User: Which surface of the target does the binder cover?

Expert: The target is the bacterial damage-inducible protein DinB. The binder's first and third helices lie across a long loop, the helices flanking it and a neighbouring turn between strands. All the structures and outcomes discussed here are computed predictions, with nothing measured.

User: Here is the target: MTKDQITLLYDYNYWANARVLKAATNVSREQFAAPARLSQGSLRGALAHTLGTEIVWRLRFQEGISVSTLPPESDFPTLDALQARWAEEERTMRGYLASLGDEALTAKLTYKNTKGMPFENVLWHLLVHVVNHGTQFRGEAAVALTEYGQSPGDLDLLAFLRARA

And the starting binder: LISRAEELRRALKIDRKFHKIFDEFQKARAKGKYKKIRKLLKEAKALRKEAERLIAAAGGPSDATRYLLQSIEELIKEIEEALRKQ

Co-folded model of the target and the binder:
């Protein structure tokens, strides 16, 4: 896995996030926070969990700090708050990715999970995990958005790759 | 204001102390060692003050210090709940 390949994958991650967030602008405030049959309880919960996971992993990657909690859903009371924070996270994460060399991607990272248990994994595996996790919860968000009449449309990696061509 | 490098150095020290308290609390709770748990509450509260001083010295929270402080506050809540059940 090269830096250029990881950068392409994160370009996809942010493209997919943007499509989900654009669709979310058309739901009501009530729909945004309403209880839903999703693992994180609501559309807001799914989006907050996705962003929170990006932040927590970047702290592990960039700062060497393993926090025990994700940012609470209450940090993101509105879609505007989520969008603003996600834009800041994207800028910060892109700065981190730009600082990497290919040799860093194959090195191991030691970190702790939110229960304080230590793990060690290859850095590029963890970088891919963050995007894969995002795909998982964007899928949950897309289900709720579709039920509200606001489908985000195609979130396929191939749709993104073909649009770049 | 302190430098970004000094802020990170102090944040990493707080992070190490946090994980030590967290591990000791899990062990003490499993064994019902309530005297130790009360001591760990004092240590966690002191660490919260240390994190607050770091945030002040840095001119405000960073992502690192914000979420470290949240982790310490959640740990304090867990310890207090364990002591209520004594």
């Amino acid at each position: 896995m090269t830096k250029d390949q990881i950068t392409l994958l994160y370009d996809y991650n942010y493209w997919a996030n943007a499509r989900v967030l654009k669709a979310a602008t058309n739901v009501s405030r009530e729909q945004f926070a309403a209880p839903a049959r999703l693992s994180q309880g609501s559309l807001r919960g799914a989006l907050a969990h996705t962003l929170g996971t990006e932040i927590v992993w970047r702290l592990r990657f960039q700062e060497g700090i393993s926090v025990s909690t994700l940012p609470p859903e209450s940090d993101f009371p509105t879609l505007d708050a989520l969008q603003a924070r996600w834009a800041e996270e994207e800028r910060t994460m892109r700065g981190y990715l730009a600082s990497l060399g290919d040799e860093a991607l194959t090195a191991k990272l030691t970190y702790k999970n939110t229960k304080g248990m230590p793990f060690e994994n290859v850095l590029w595996h963890l970088l891919v995990h963050v995007v894969n996790h995002g795909t998982q919860f964007r899928g949950e968000a897309a289900v709720a958005l579709t039920e509200y009449g606001q489908s985000p449309g195609d979130l396929d990696l191939l749709a993104f790759l073909r649009a770049r061509a | 204001l302190i430098s970004r490098a000094e802020e990170l150095r102090r944040a990493l020290k707080i992070d190490r102390k946090f994980h030590k308290i967290f591990d000791e609390f899990q062990k003490a709770r499993a064994k019902g060692k309530y005297k130790k748990i009360r001591k760990l509450l004092k240590e966690a509260k002191a660490l919260r003050k240390e994190a607050e001083r770091l945030i002040a010295a840095a001119g405000g929270p960073s992502d690192a210090t914000r979420y470290l402080l949240q982790s310490i506050e959640e740990l304090i809540k867990e310890i207090e709940e364990a002591l209520r059940k004594q």

Call the best design so far the template. In the first step, how does L8M+Y67R+Q70I change affinity? Binder L8 touches target E63, Y67 rests against target I55, L59 and P71, and Q70 grazes target L70 through P72, and D75.

Expert: It probably lowers it sharply, and no reliable complex is predicted. Putting charged arginine against a nonpolar patch is a plausible cause, though the substitutions are not separated.

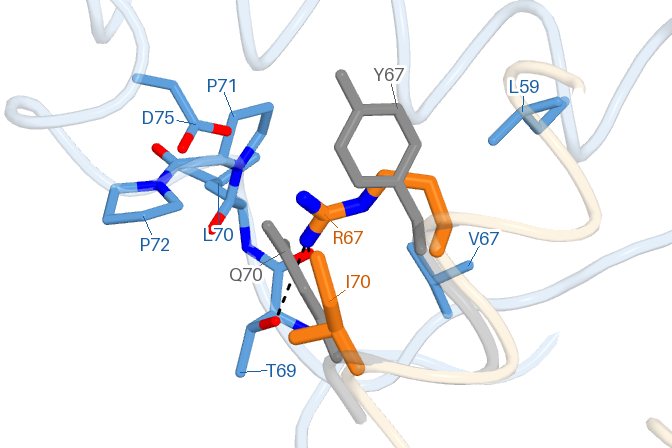
Y67R and Q70I near target L59, P71 and D75, with old side chains gray, new ones orange and target residues blue, as in all close-ups. Dashes in these pictures mark polar contacts in a single prediction; the text counts only contacts that most of the models share.

User: Rate D15E: helps, hurts, or neutral? D15, in the first helix, touches target I65.

Expert: It is predicted to help, and becomes the template. Glutamate keeps that contact and adds a hydrogen bond to the backbone of target S66, presumably through its extra reach.

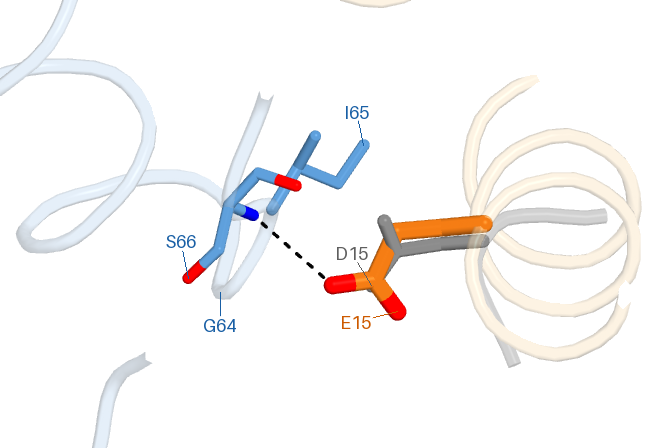
D15E beside target G64, I65 and S66.

User: With D63V+A64Y+Q70N, would the complex be more or less stable? In the third helix, D63 forms salt bridges with target R58 and R85, A64 brushes target L59 and I65, and Q70 touches target P72 and hydrogen-bonds to D75.

Expert: Much less stable, by prediction, with no dependable placement. Valine cannot form salt bridges and tyrosine may crowd the interface, but the blame could be shared.

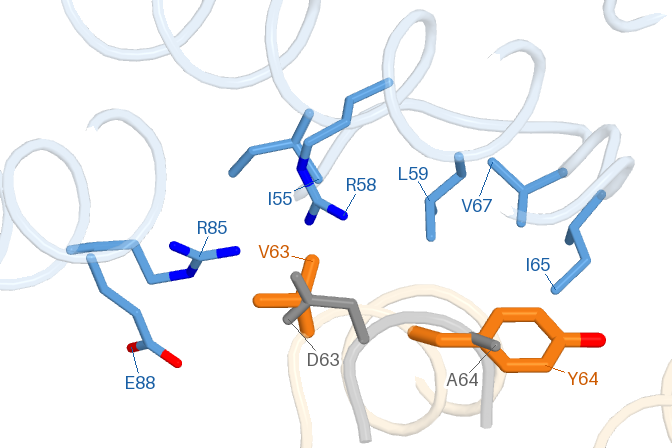
D63V and A64Y near target R58, L59, I65 and R85.

User: Is H19F a weaker or stronger partner? H19 hydrogen-bonds to the target's S66 backbone and touches K112.

Expert: Apparently neither, in the model, so the template stays. Phenylalanine contacts target S66, V67, K112 and G116, and this broader packing may just offset the lost hydrogen bond.

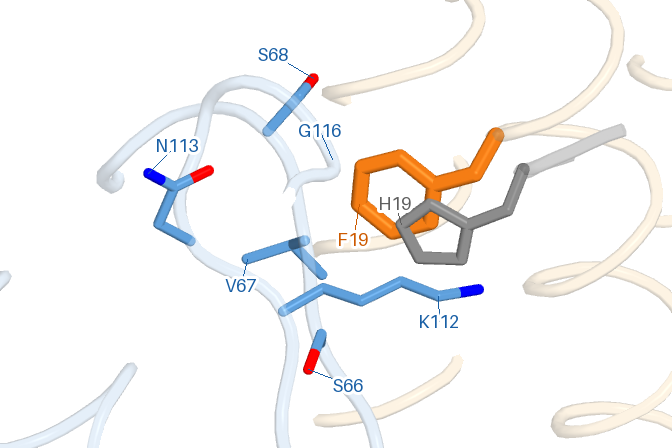
H19F among target S66, V67, K112 and G116.

User: Does binding get worse or better with F18T+H19Q+Y67E? F18 leans on target S68, H19 on S66 and K112, and Y67 on the nonpolar patch.

Expert: Much worse, most likely: the prediction finds no convincing arrangement. Replacing three rings with polar side chains probably strips packing from both helices.

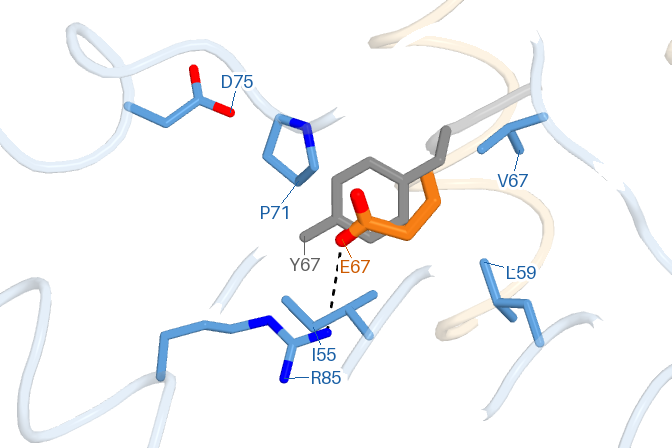
Y67E near target I55, L59 and P71.

User: How does E15D+F22L+K85S change affinity? E15 bonds to the target's S66 backbone, F22 lies against target K115, and binder K85 makes no lasting contact.

Expert: Predicted affinity falls. Aspartate loses the bond and leucine only skims target K115 and G116, although binder Q26 gains a hydrogen bond to the K115 backbone. Undoing the earlier gain at position 15 probably contributes.

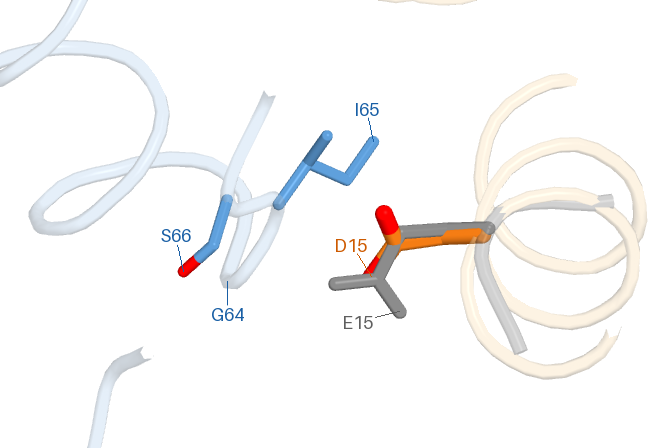
E15D beside target I65 and S66.

User: Rate A5K+E15M+A56K. Only E15 engages the target, at I65 and S66.

Expert: Neutral, as computed, so it is not kept. Methionine lies against both residues, and binder L8 and Y67 gain contacts with target I65 and V67, respectively. The lysines make no steady contact. Packing seems able to replace the hydrogen bond.

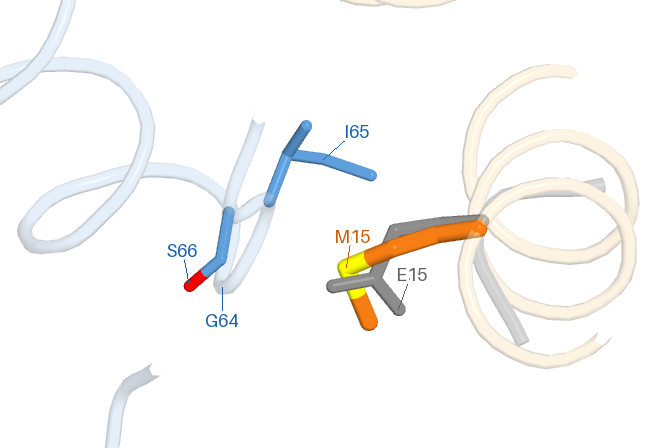
E15M beside target I65 and S66.

User: Would D63Q make the complex more or less stable? D63 pairs with target R58 and R85 but also sits near the like-charged E89.

Expert: Far less stable, the prediction suggests, and the binder has no trustworthy position. This lone substitution keeps polarity but removes the charge, implying that the arginine pairing outweighs any nearby repulsion.

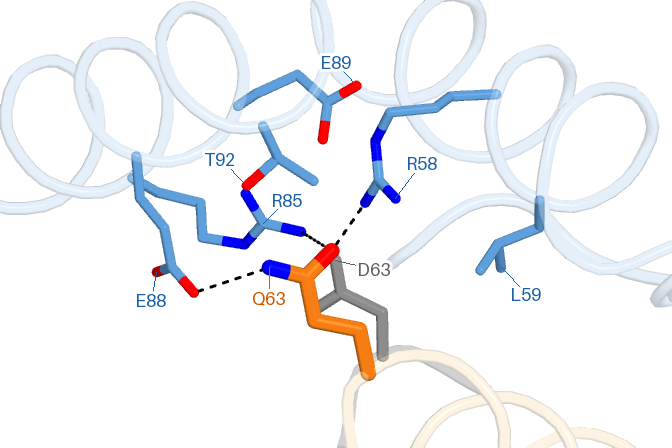
D63Q near target R58, R85, E88 and E89.

User: Is F22Y a weaker or stronger partner? F22 rests on target K115.

Expert: Weaker, it appears from the model. Tyrosine keeps that contact, while binder Q70 loses target P72 and binder L8 gains I65. The hydroxyl finds no bonding partner on the target, but the contacts do not clearly explain the drop.

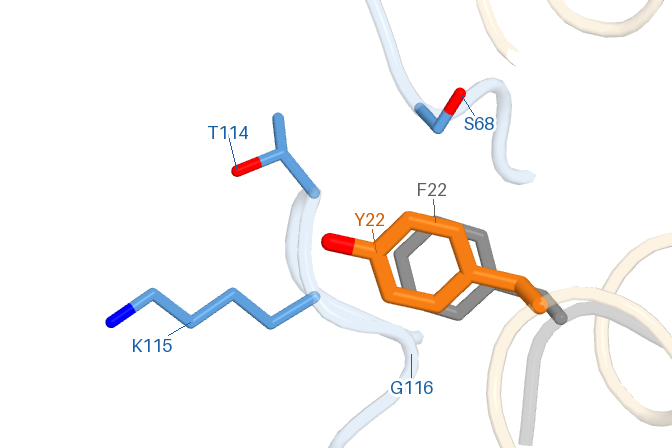
F22Y near target S68, T114 and K115.

User: Does binding get worse or better with E15M+H19F+E81K? E15 and H19 both hydrogen-bond to the target's S66 backbone, and E81 has no steady contact.

Expert: Better, the prediction says, and this becomes the template. M15 covers target I65 and S66, F19 spans S66, V67, K112 and G116, and binder L8 and A64 now meet I65. Neither M15 nor F19 helped in its earlier step, so they may work together as one nonpolar surface. K81 stays clear of the target but cannot be ruled out.

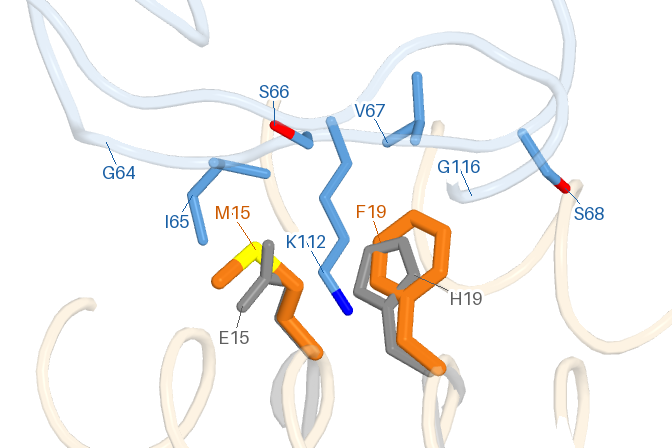
H19F and E15M along target I65, S66, V67 and K112.

User: How does L8I+A64K+Y67V change affinity? L8 and A64 touch target I65, and Y67 covers target I55, L59 and P71.

Expert: It is expected to drop steeply, with no credible complex modelled. Valine may be too short for the patch, and lysine too long for alanine's place.

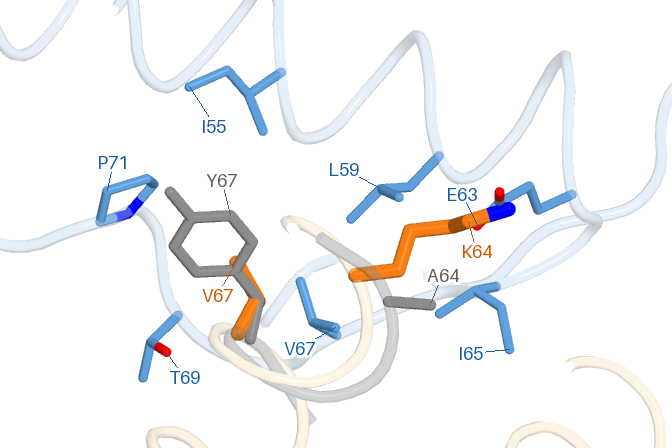
Y67V and A64K, laid onto the earlier design's pose, near target I55, L59, I65 and P71.

User: Rate A11M. A11, in the first helix, only brushes target I65.

Expert: It hurts badly in the prediction, which cannot settle on a binding position. That light contact may mark a tight space with no room for methionine.

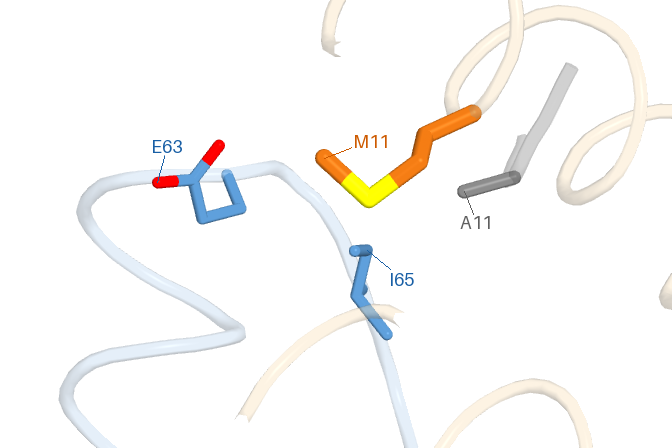
A11M near target E63 and I65.

User: Would L12R+R48K+A51L make the complex more or less stable? L12 touches target I65, while R48 and A51, in the second helix, have no regular contact.

Expert: More stable, as modelled, and all three enter the template. R12 hydrogen-bonds to the backbone of target E63, though binder A64 and L68 lose packing against the loop. Arginine's reach is the likeliest explanation, since K48 and L51 stay off the target, but it is not tested alone.

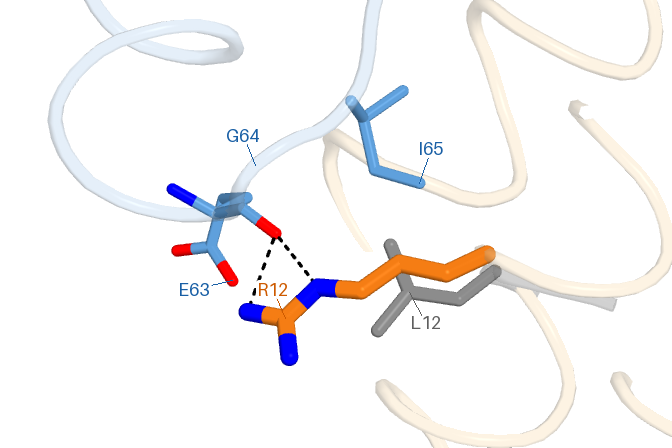
L12R beside target E63, G64 and I65.

User: Is R12I+A64W+Q70G a weaker or stronger partner? R12 bonds to the target's E63 backbone, A64 touches that same residue, and Q70 bonds to target D75.

Expert: Much weaker, it appears, with no reliable docking predicted. Neither isoleucine nor glycine can supply those bonds, tryptophan may clash, and glycine may loosen the helix.

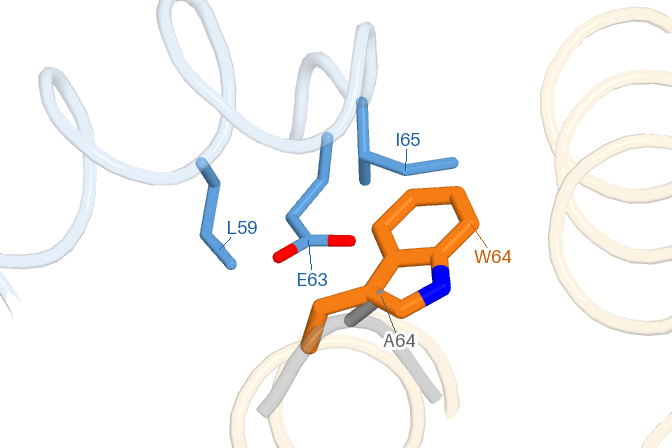
A64W, laid onto the earlier design's pose, near target L59, E63 and I65.

User: Does binding get worse or better with F18Y? F18 sits against target S68.

Expert: Worse, by prediction. Tyrosine adds a hydrogen bond to S68 and binder E74 gains target T69, but binder F22 loses its own contact with S68. The new bond may not repay that loss and the cost of shedding water from the hydroxyl.

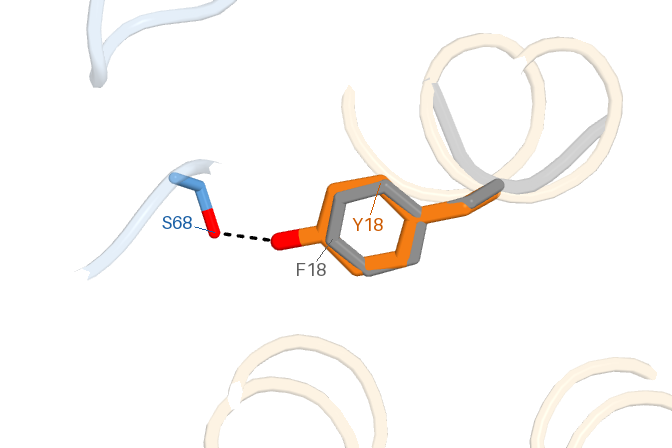
F18Y beside target S68.

User: How does D23E change affinity? D23 just grazes target K115.

Expert: It probably leaves predicted affinity unchanged, and the template stands. Glutamate makes no persistent contact, suggesting that this edge position contributes little.

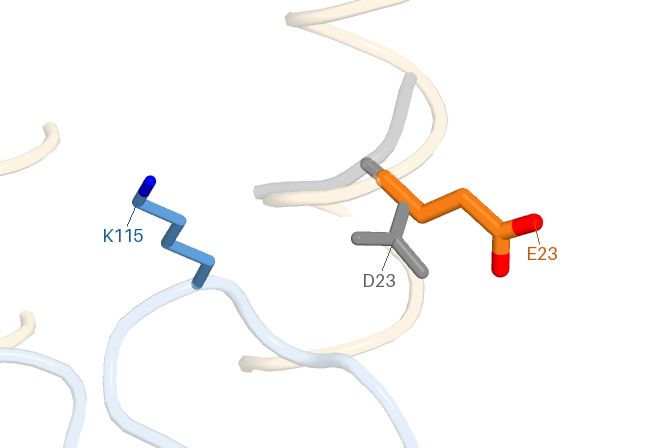
D23E near target K115.

User: Rate R12M+L68I+Q70I. R12 bonds to the target's E63 backbone, L68 skims target S66 and V67, and Q70 bonds to target D75.

Expert: It hurts greatly, as computed. M12 and I68 meet target I65 and I70 meets P72, but both hydrogen bonds vanish, along with one from binder Y67 to target R85. The added packing seems a poor exchange for them.

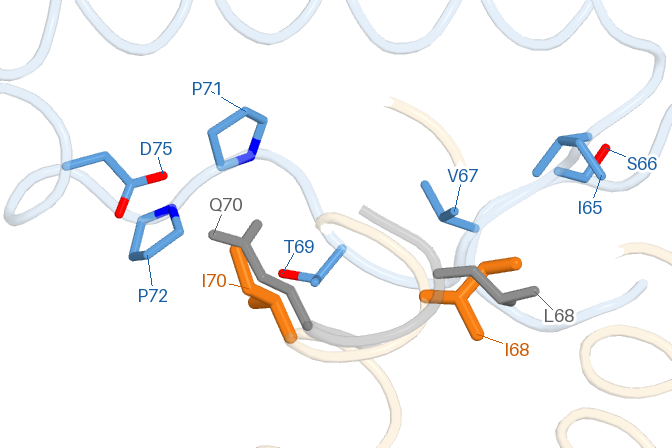
Q70I and L68I near target I65, P72 and D75.

User: Would R12P+F18M+F19P make the complex more or less stable? R12 holds the target's E63 backbone, F18 touches target S68, and F19 bridges the target's loop and K112.

Expert: Far less stable, with no believable complex predicted. Two prolines probably disrupt the first helix, besides removing contacting side chains.

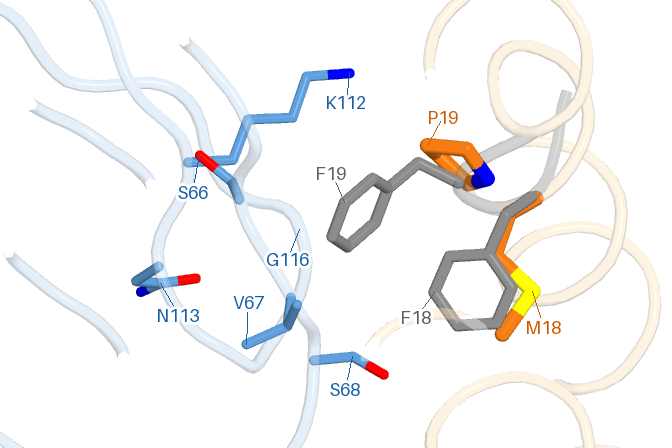
F19P and F18M near target S66, V67, S68 and K112.

User: Which design is best overall?

Expert: The template from the L12R+R48K+A51L step: LISRAEELRRARKIMRKFFKIFDEFQKARAKGKYKKIRKLLKEAKALKKELERLIAAAGGPSDATRYLLQSIEELIKEIEKALRKQ

It differs from the start by L12R+D15M+H19F+R48K+A51L+E81K and is predicted to bind far better, with a confidently modelled interface.

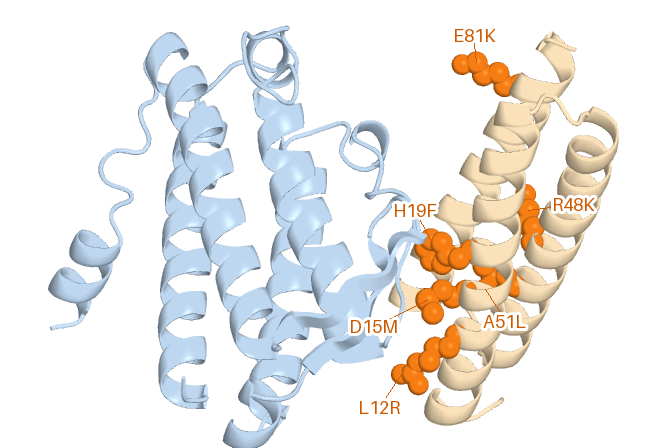
The whole final complex, with the target pale blue, the binder pale orange and side chains that differ from the start as orange spheres.

User: So what does this target want from a binder?

Expert: On the third helix, the predictions favor aspartate at 63, pairing with target R58 and R85, and tyrosine at 67, covering target I55, L59 and P71. Q70 and S71 add hydrogen bonds to target D75 and S68. On the first helix, they favor M15 and F19 together along the loop, phenylalanines at 18 and 22 against target S68 and K115, and R12 reaching target E63, which also forms a salt bridge with binder R4.

They disfavor removing the charge at 63, enlarging A11 to methionine, and putting tyrosine at 18 or 22. Bulk at 64, replacements for Y67 or Q70, and prolines in the first helix also look risky, though that evidence comes only from combined substitutions.